Student: The target is holo-ACP synthase from Faecalibaculum rodentium: MIEGTGCDLVRISRIDRYLDQLETRILSQADRRLAAGFSRKRRLEFAAGRFALKESLVKAFHGTRTAGSFLIETGESGQPVVVGERLRISCSVSHDGEYAMAWVVVES

The starting design is a 79-residue minibinder: SDDEEEQLAKDKKRLKKAKKLFKKALKILEKDPKKFEKLVAKIQKLHGKTKTDPIKIQFFLILAILWEAKQKYLAKKAQ

Backbone model:
Amino acid sequence: MIEGTGCDLVRISRIDRYLDQLETRILSQADRRLAAGFSRKRRLEFAAGRFALKESLVKAFHGTRTAGSFLIETGESGQPVVVGERLRISCSVSHDGEYAMAWVVVES
Amino acid sequence: SDDEEEQLAKDKKRLKKAKKLFKKALKILEKDPKKFEKLVAKIQKLHGKTKTDPIKIQFFLILAILWEAKQKYLAKKAQ
Repeated sequence: MIEGTGCDLVRISRIDRYLDQLETRILSQADRRLAAGFSRKRRLEFAAGRFALKESLVKAFHGTRTAGSFLIETGESGQPVVVGERLRISCSVSHDGEYAMAWVVVES
Repeated sequence: SDDEEEQLAKDKKRLKKAKKLFKKALKILEKDPKKFEKLVAKIQKLHGKTKTDPIKIQFFLILAILWEAKQKYLAKKAQ
């Protein structure tokens, strides 16, 4: 049964001014270590994707959870994985240089 | 356009209100955790109405700081 869905679209250039704060606030420790090896362009895309994903999760949970309550890690294939949740969460992130987009389906 | 300016003005007002609630929430967390949660919920509601990207990001950061403060409080209390 689908309990909620969410999506979010963010202009990547809007992330640039806040990159350091976002990396500190939204990335897991493992993802921060991973991003430390990226070019700035890739850091922006990665952070924008994670921001869009956390915004999508907030929508999918109907605003009952804050974005900080979700832990997102990077799977073996490079995909985002929401961890530590009882409900089944399917998600994806994509970007094209100007925008990052995420979507989420939450199932019971 | 006029629609974009109007949306930006609305979102700036929402952020100003959220910043006041944020300061209050940080002050009240240890004193009244139930009131802290009510203040966070008000900020979350304002965030949900916000469309302008730079302002959405600032809301996100405010809420992230409050969640971290809550986790530190809970960890300290568990000791």

Where do they meet?

Tutor: Mostly along the binder's third helix, which covers a hydrophobic target patch of Y18, L22, I26 and F51, bordered by charged D8, R14, R25 and E55. The binder's second helix reaches the target loop at R65 and T66. All structures and outcomes here come from computation, not measurement.

Student: What about Q44->R with L61->H? Binder Q44 hydrogen-bonds to the target's R65 backbone and touches T66, while L61 lies against target Y18, Q21, L22 and R25.

Tutor: This variant ranks far lower than the starting design, with no reliable placement on the target. Polar histidine may suit that patch poorly, but either mutation could be responsible.

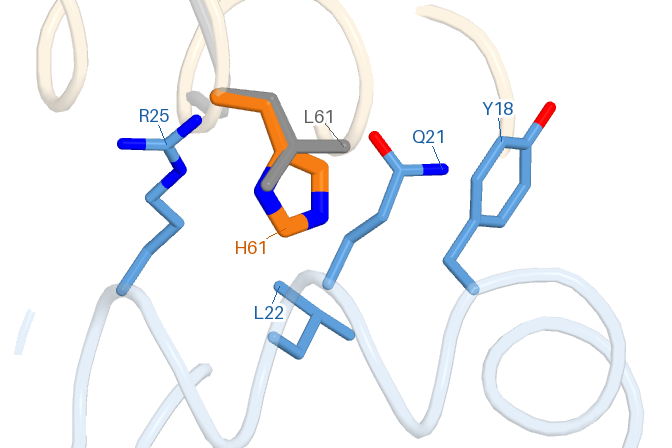
L61->H overlaid on the starting pose near target Y18, Q21, L22 and R25, with the old side chain gray, the new orange and the target blue. Dashes in these pictures mark polar contacts in a single prediction; the text counts only contacts that most of the models share.

Student: And I57->V with L61->Y? Binder I57 nestles among target R14, I15, Y18, L22 and F51, sharing Y18 and L22 with L61.

Tutor: It is a much poorer predicted binder, and its pose is uncertain. Valine might leave a gap, or tyrosine might crowd the patch.

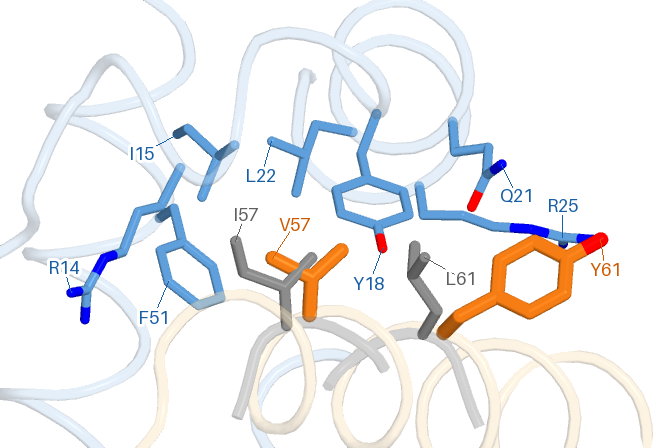
I57->V and L61->Y near target I15, Y18, L22 and F51.

Student: Suppose I57->M comes with L63->A, at a third-helix position without lasting target contact?

Tutor: That also ranks far lower, without a dependable pose. Methionine may fit worse than branched isoleucine, or losing leucine may loosen the binder's fold.

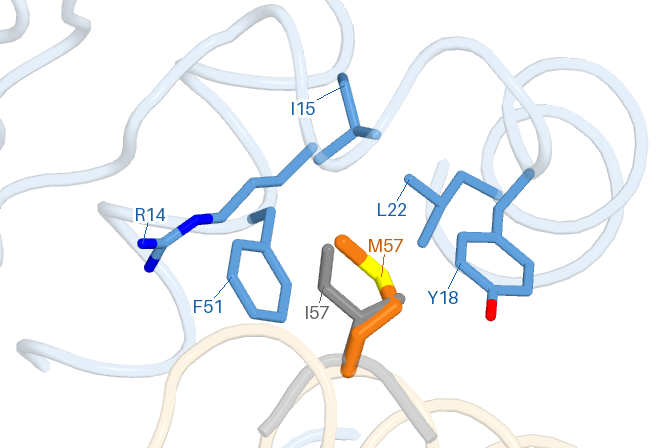
I57->M near target R14, I15, Y18, L22 and F51.

Student: Binder K56, on the same helix, forms a salt bridge with target D8. What does K56->R do?

Tutor: This variant is expected to be a much stronger binder and becomes the parent sequence, the baseline for what follows. Arginine bridges both target D8 and E55, hydrogen-bonds to the L9 backbone and rests against F51. Its broad guanidinium group probably joins partners that lysine's single amine cannot reach together.

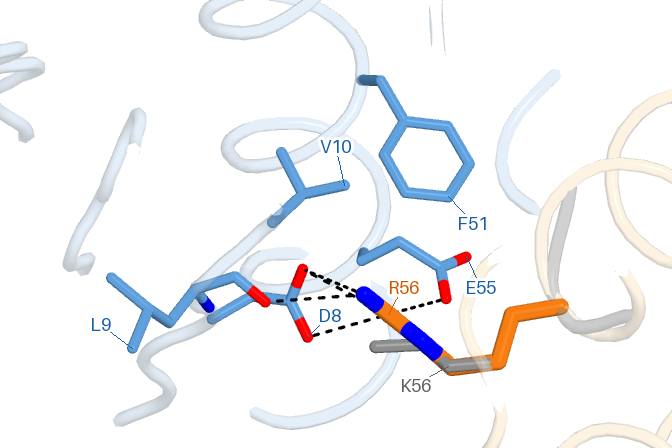
K56->R near target D8, L9, F51 and E55.

Student: How about Q44->Y with I57->F, putting rings beside the target's loop and hydrophobic patch?

Tutor: The pair ranks far below the parent sequence, and no convincing pose emerges. Either ring could be too bulky.

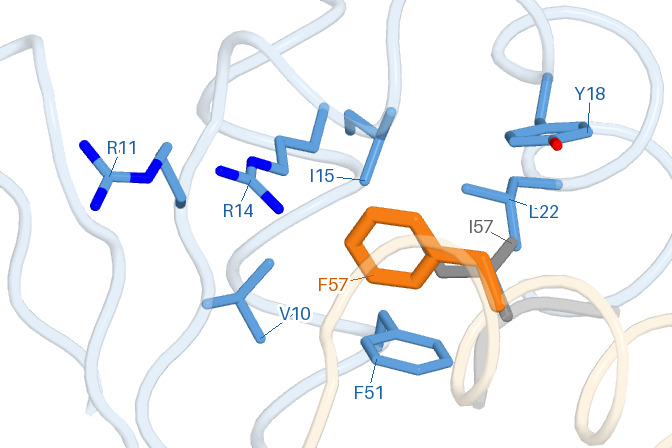
I57->F near target R14, I15, Y18, L22 and F51.

Student: What if R56->S shortens the side chain bridging target D8 and E55?

Tutor: A much weaker binder is expected. Serine only grazes target E55, and binder D53 loses its hydrogen bond to the target's R11 backbone. Losing both salt bridges probably matters.

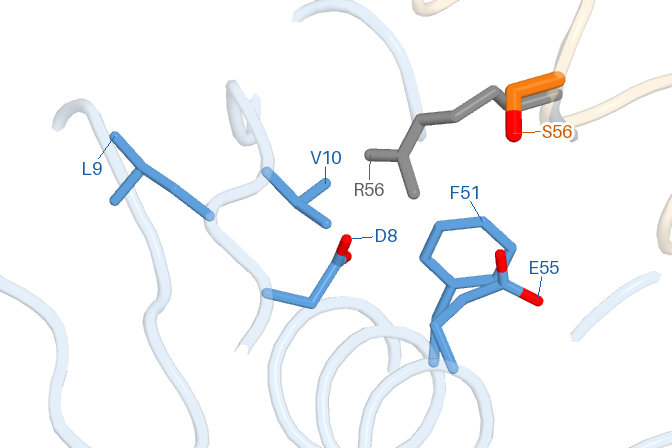
R56->S near target D8, L9, F51 and E55.

Student: And R56->E with I57->M, changing both neighbors that touch target F51?

Tutor: It ranks far lower and cannot be placed reliably. Target D8 and E55 would plausibly repel glutamate, though methionine may contribute.

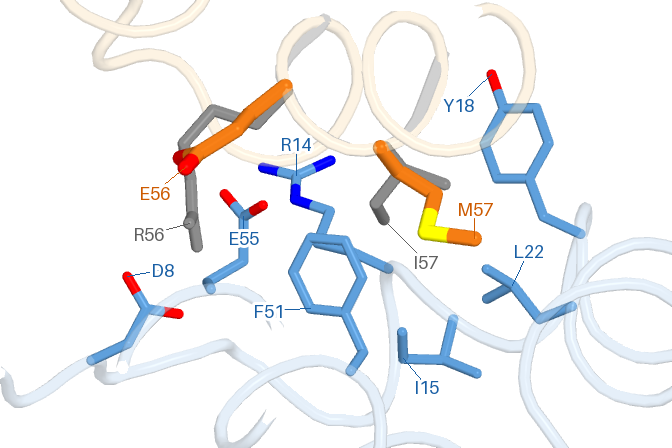
R56->E and I57->M overlaid on the earlier pose near target D8, Y18, F51 and E55.

Student: What about Q44->S with R56->Y, changing the contacts with the target's loop and acidic pair?

Tutor: This is a far poorer predicted binder, with an unresolved pose. Tyrosine lacks arginine's charge, and serine may fall short of the loop.

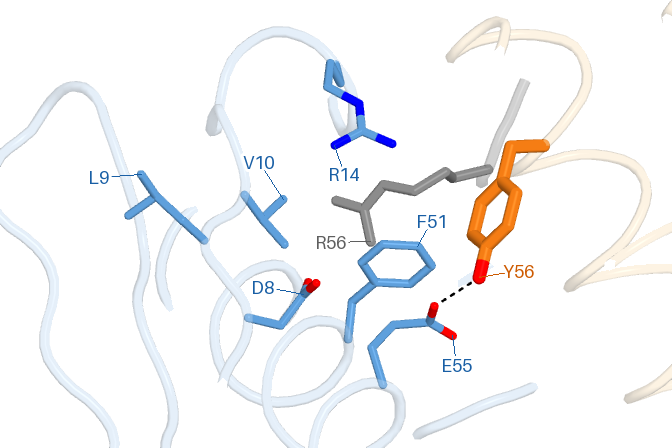
R56->Y near target D8, L9, F51 and E55.

Student: What does I57->Q do alone, beside target Y18 and F51?

Tutor: It ranks far lower, leaving no trustworthy pose. A polar amide probably substitutes badly for hydrocarbon in that hollow.

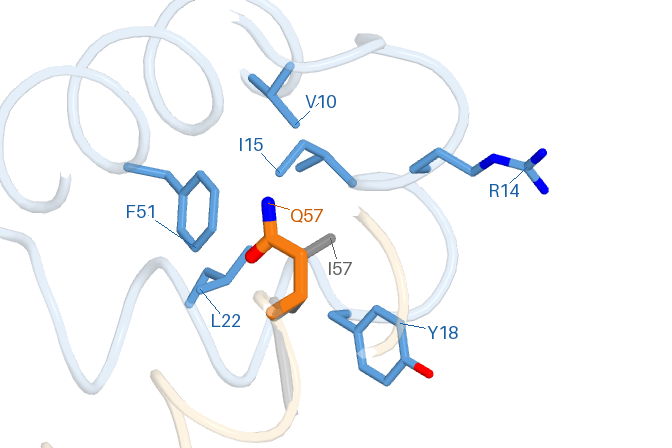
I57->Q overlaid on the earlier pose near target I15, Y18, L22 and F51.

Student: And I57->R, in the same spot?

Tutor: Again, a much weaker binder is expected, with uncertain placement. Arginine would bring positive charge into a nonpolar site beside target R14, which seems unfavorable.

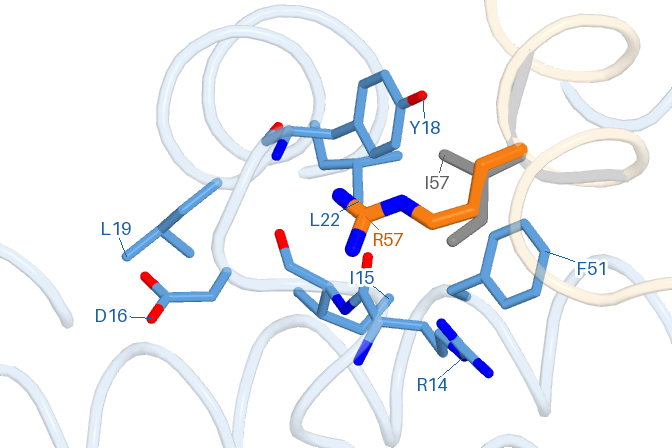
I57->R overlaid on the earlier pose near target R14, Y18, L22 and F51.

Student: On the binder's third helix, F59 makes no persistent target contact and A64 touches target R25. What about F59->I with A64->I?

Tutor: This is a better predicted binder, and both mutations join R56 in the parent sequence. Binder I64 reaches target I26 and A67 as well as R25, while I59 stays unengaged and I57 loses touch with target L22. Fuller packing at 64 is a plausible reason, but neither mutation is isolated.

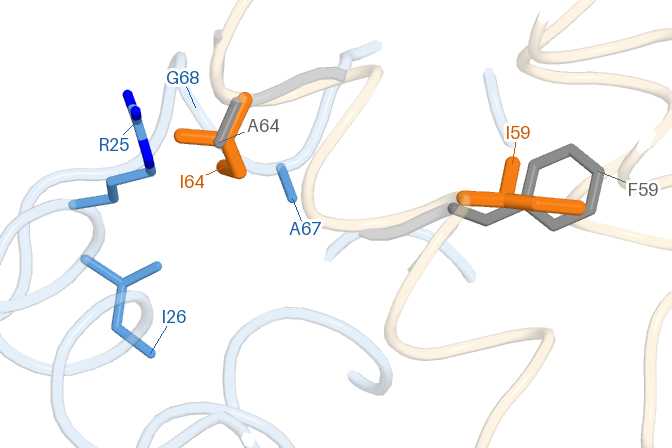
F59->I and A64->I, with target R25, I26, A67 and G68.

Student: Binder F60 sits against target L22, I26, F51, K54 and A67. What if F60->Y accompanies R56->L at the acidic pair?

Tutor: The variant ranks far below the new parent sequence. Tyrosine keeps those contacts and adds target E55, but leucine has no stable partner. The missing salt bridges could explain the drop, so tyrosine's own effect is unknown.

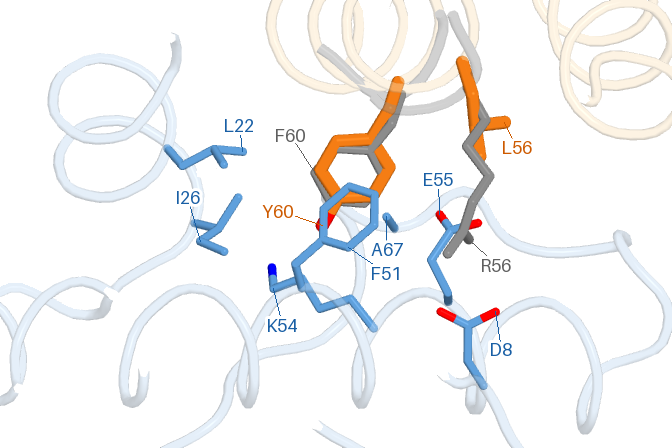
F60->Y and R56->L near target D8, L22, I26, F51 and E55.

Student: What about R56->Y by itself, facing target D8 and E55?

Tutor: It is a much poorer predicted binder. Tyrosine touches target F51 and hydrogen-bonds to E55, but forms no salt bridge. Nearby contacts shift too: binder H47 loses its bond to target E55, while binder D53 gains a salt bridge with target R14, apparently too little compensation.

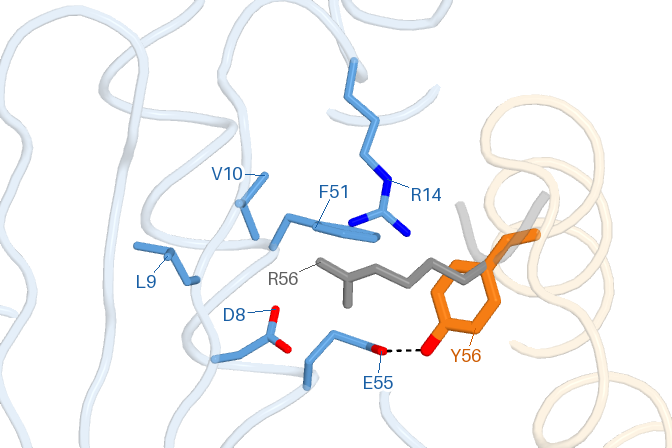
R56->Y near target D8, R14, F51 and E55.

Student: And Q44->H with W67->I? Binder Q44 meets target R65 and T66, and W67, on the third helix, covers target G68 and S69.

Tutor: Together they rank far lower. Histidine still touches target T66 but moves its backbone hydrogen bond to G63, and isoleucine reaches only G68. Either the shifted bond or the smaller cover could be costly.

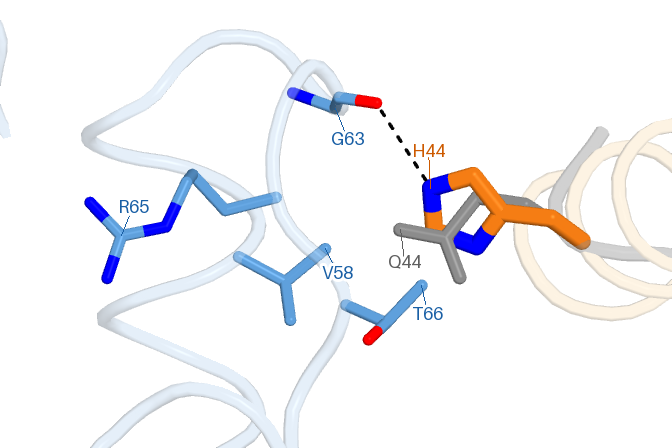
Q44->H near target V58, G63, R65 and T66.

Student: What does K42->E do, at a second-helix position with no regular target contact?

Tutor: It ranks about level, so the parent sequence stays. Glutamate finds no target partner either, probably explaining why reversing the charge matters little.

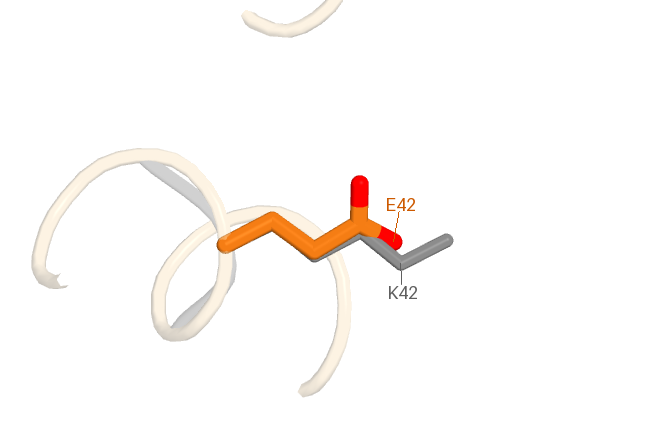
K42->E, with no target residue close enough to draw.

Student: And R56->G, removing the side chain between target D8 and E55?

Tutor: It is expected to be a weaker binder. Glycine makes no sustained target contact, consistent with a cost for losing arginine's network. The contacts don't explain why this drop is milder than with serine or tyrosine.

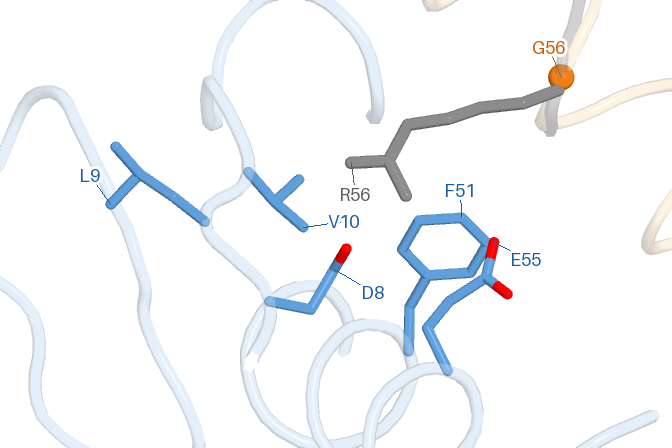
R56->G near target D8, L9, F51 and E55.

Student: Binder I64 touches target R25, I26 and A67. How does I64->M fare?

Tutor: It is a comparable predicted binder and isn't carried forward. Methionine keeps those contacts and adds target G68, suggesting room for different hydrophobic shapes.

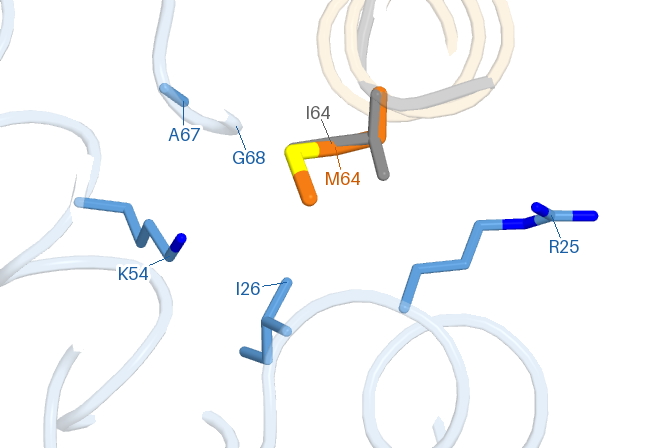
I64->M near target R25, I26, A67 and G68.

Student: What about I64->L there, together with R56->Y at the acidic pair?

Tutor: That ranks far lower. Leucine misses target I26, and tyrosine again contacts target F51 and E55 without salt bridges. Since R56->Y alone causes a large drop, it probably accounts for much of this one.

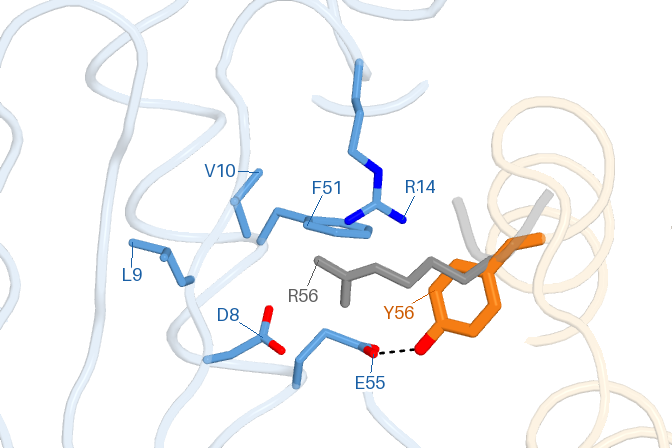
R56->Y near target D8, R14, F51 and E55.

Student: And W67->H, over target G68 and S69?

Tutor: The ranking is essentially unchanged, and the parent sequence keeps tryptophan. Histidine touches both residues and hydrogen-bonds to the target's G68 backbone, perhaps offsetting its smaller ring.

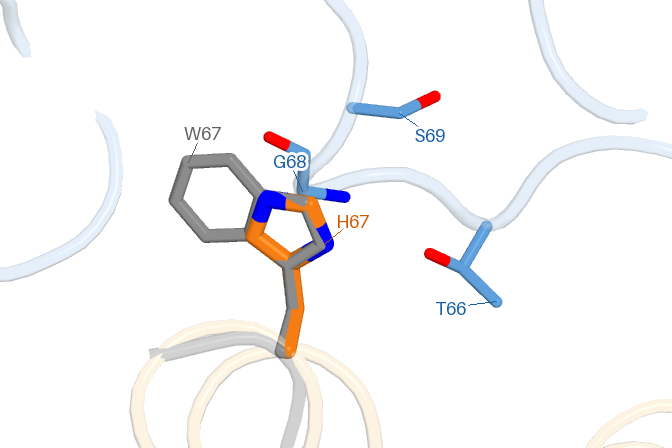
W67->H near target T66, G68 and S69.

Student: Which design comes out best overall?

Tutor: The one carrying K56->R, F59->I and A64->I, a far better predicted binder than the start, with a confidently modelled interface: SDDEEEQLAKDKKRLKKAKKLFKKALKILEKDPKKFEKLVAKIQKLHGKTKTDPIRIQIFLILIILWEAKQKYLAKKAQ

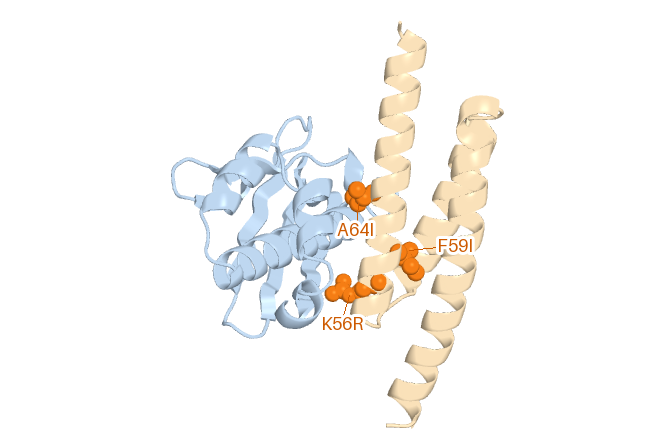
The final complex, with the target pale blue, the binder pale orange and the mutated side chains as orange spheres.

Student: So what does this target want from a binder?

Tutor: The predictions favor arginine at binder position 56, linking target D8, E55 and the L9 backbone. Beside it, they favor a hydrophobic face of I57, F60 and L61 over target Y18, L22, I26 and F51, although 60 and 61 change only in paired mutations. Isoleucine or methionine suits position 64, and tryptophan or histidine suits 67.

Around that core, the best design keeps hydrogen bonds from binder Q44, H47 and Q58 to the target's R65 backbone, E55 and Y18, respectively, plus a salt bridge from binder E68 to target R25. The predictions argue against replacing R56 or putting polar or charged side chains at 57. Even hydrophobic replacements at 57 rank far lower, though always alongside another mutation.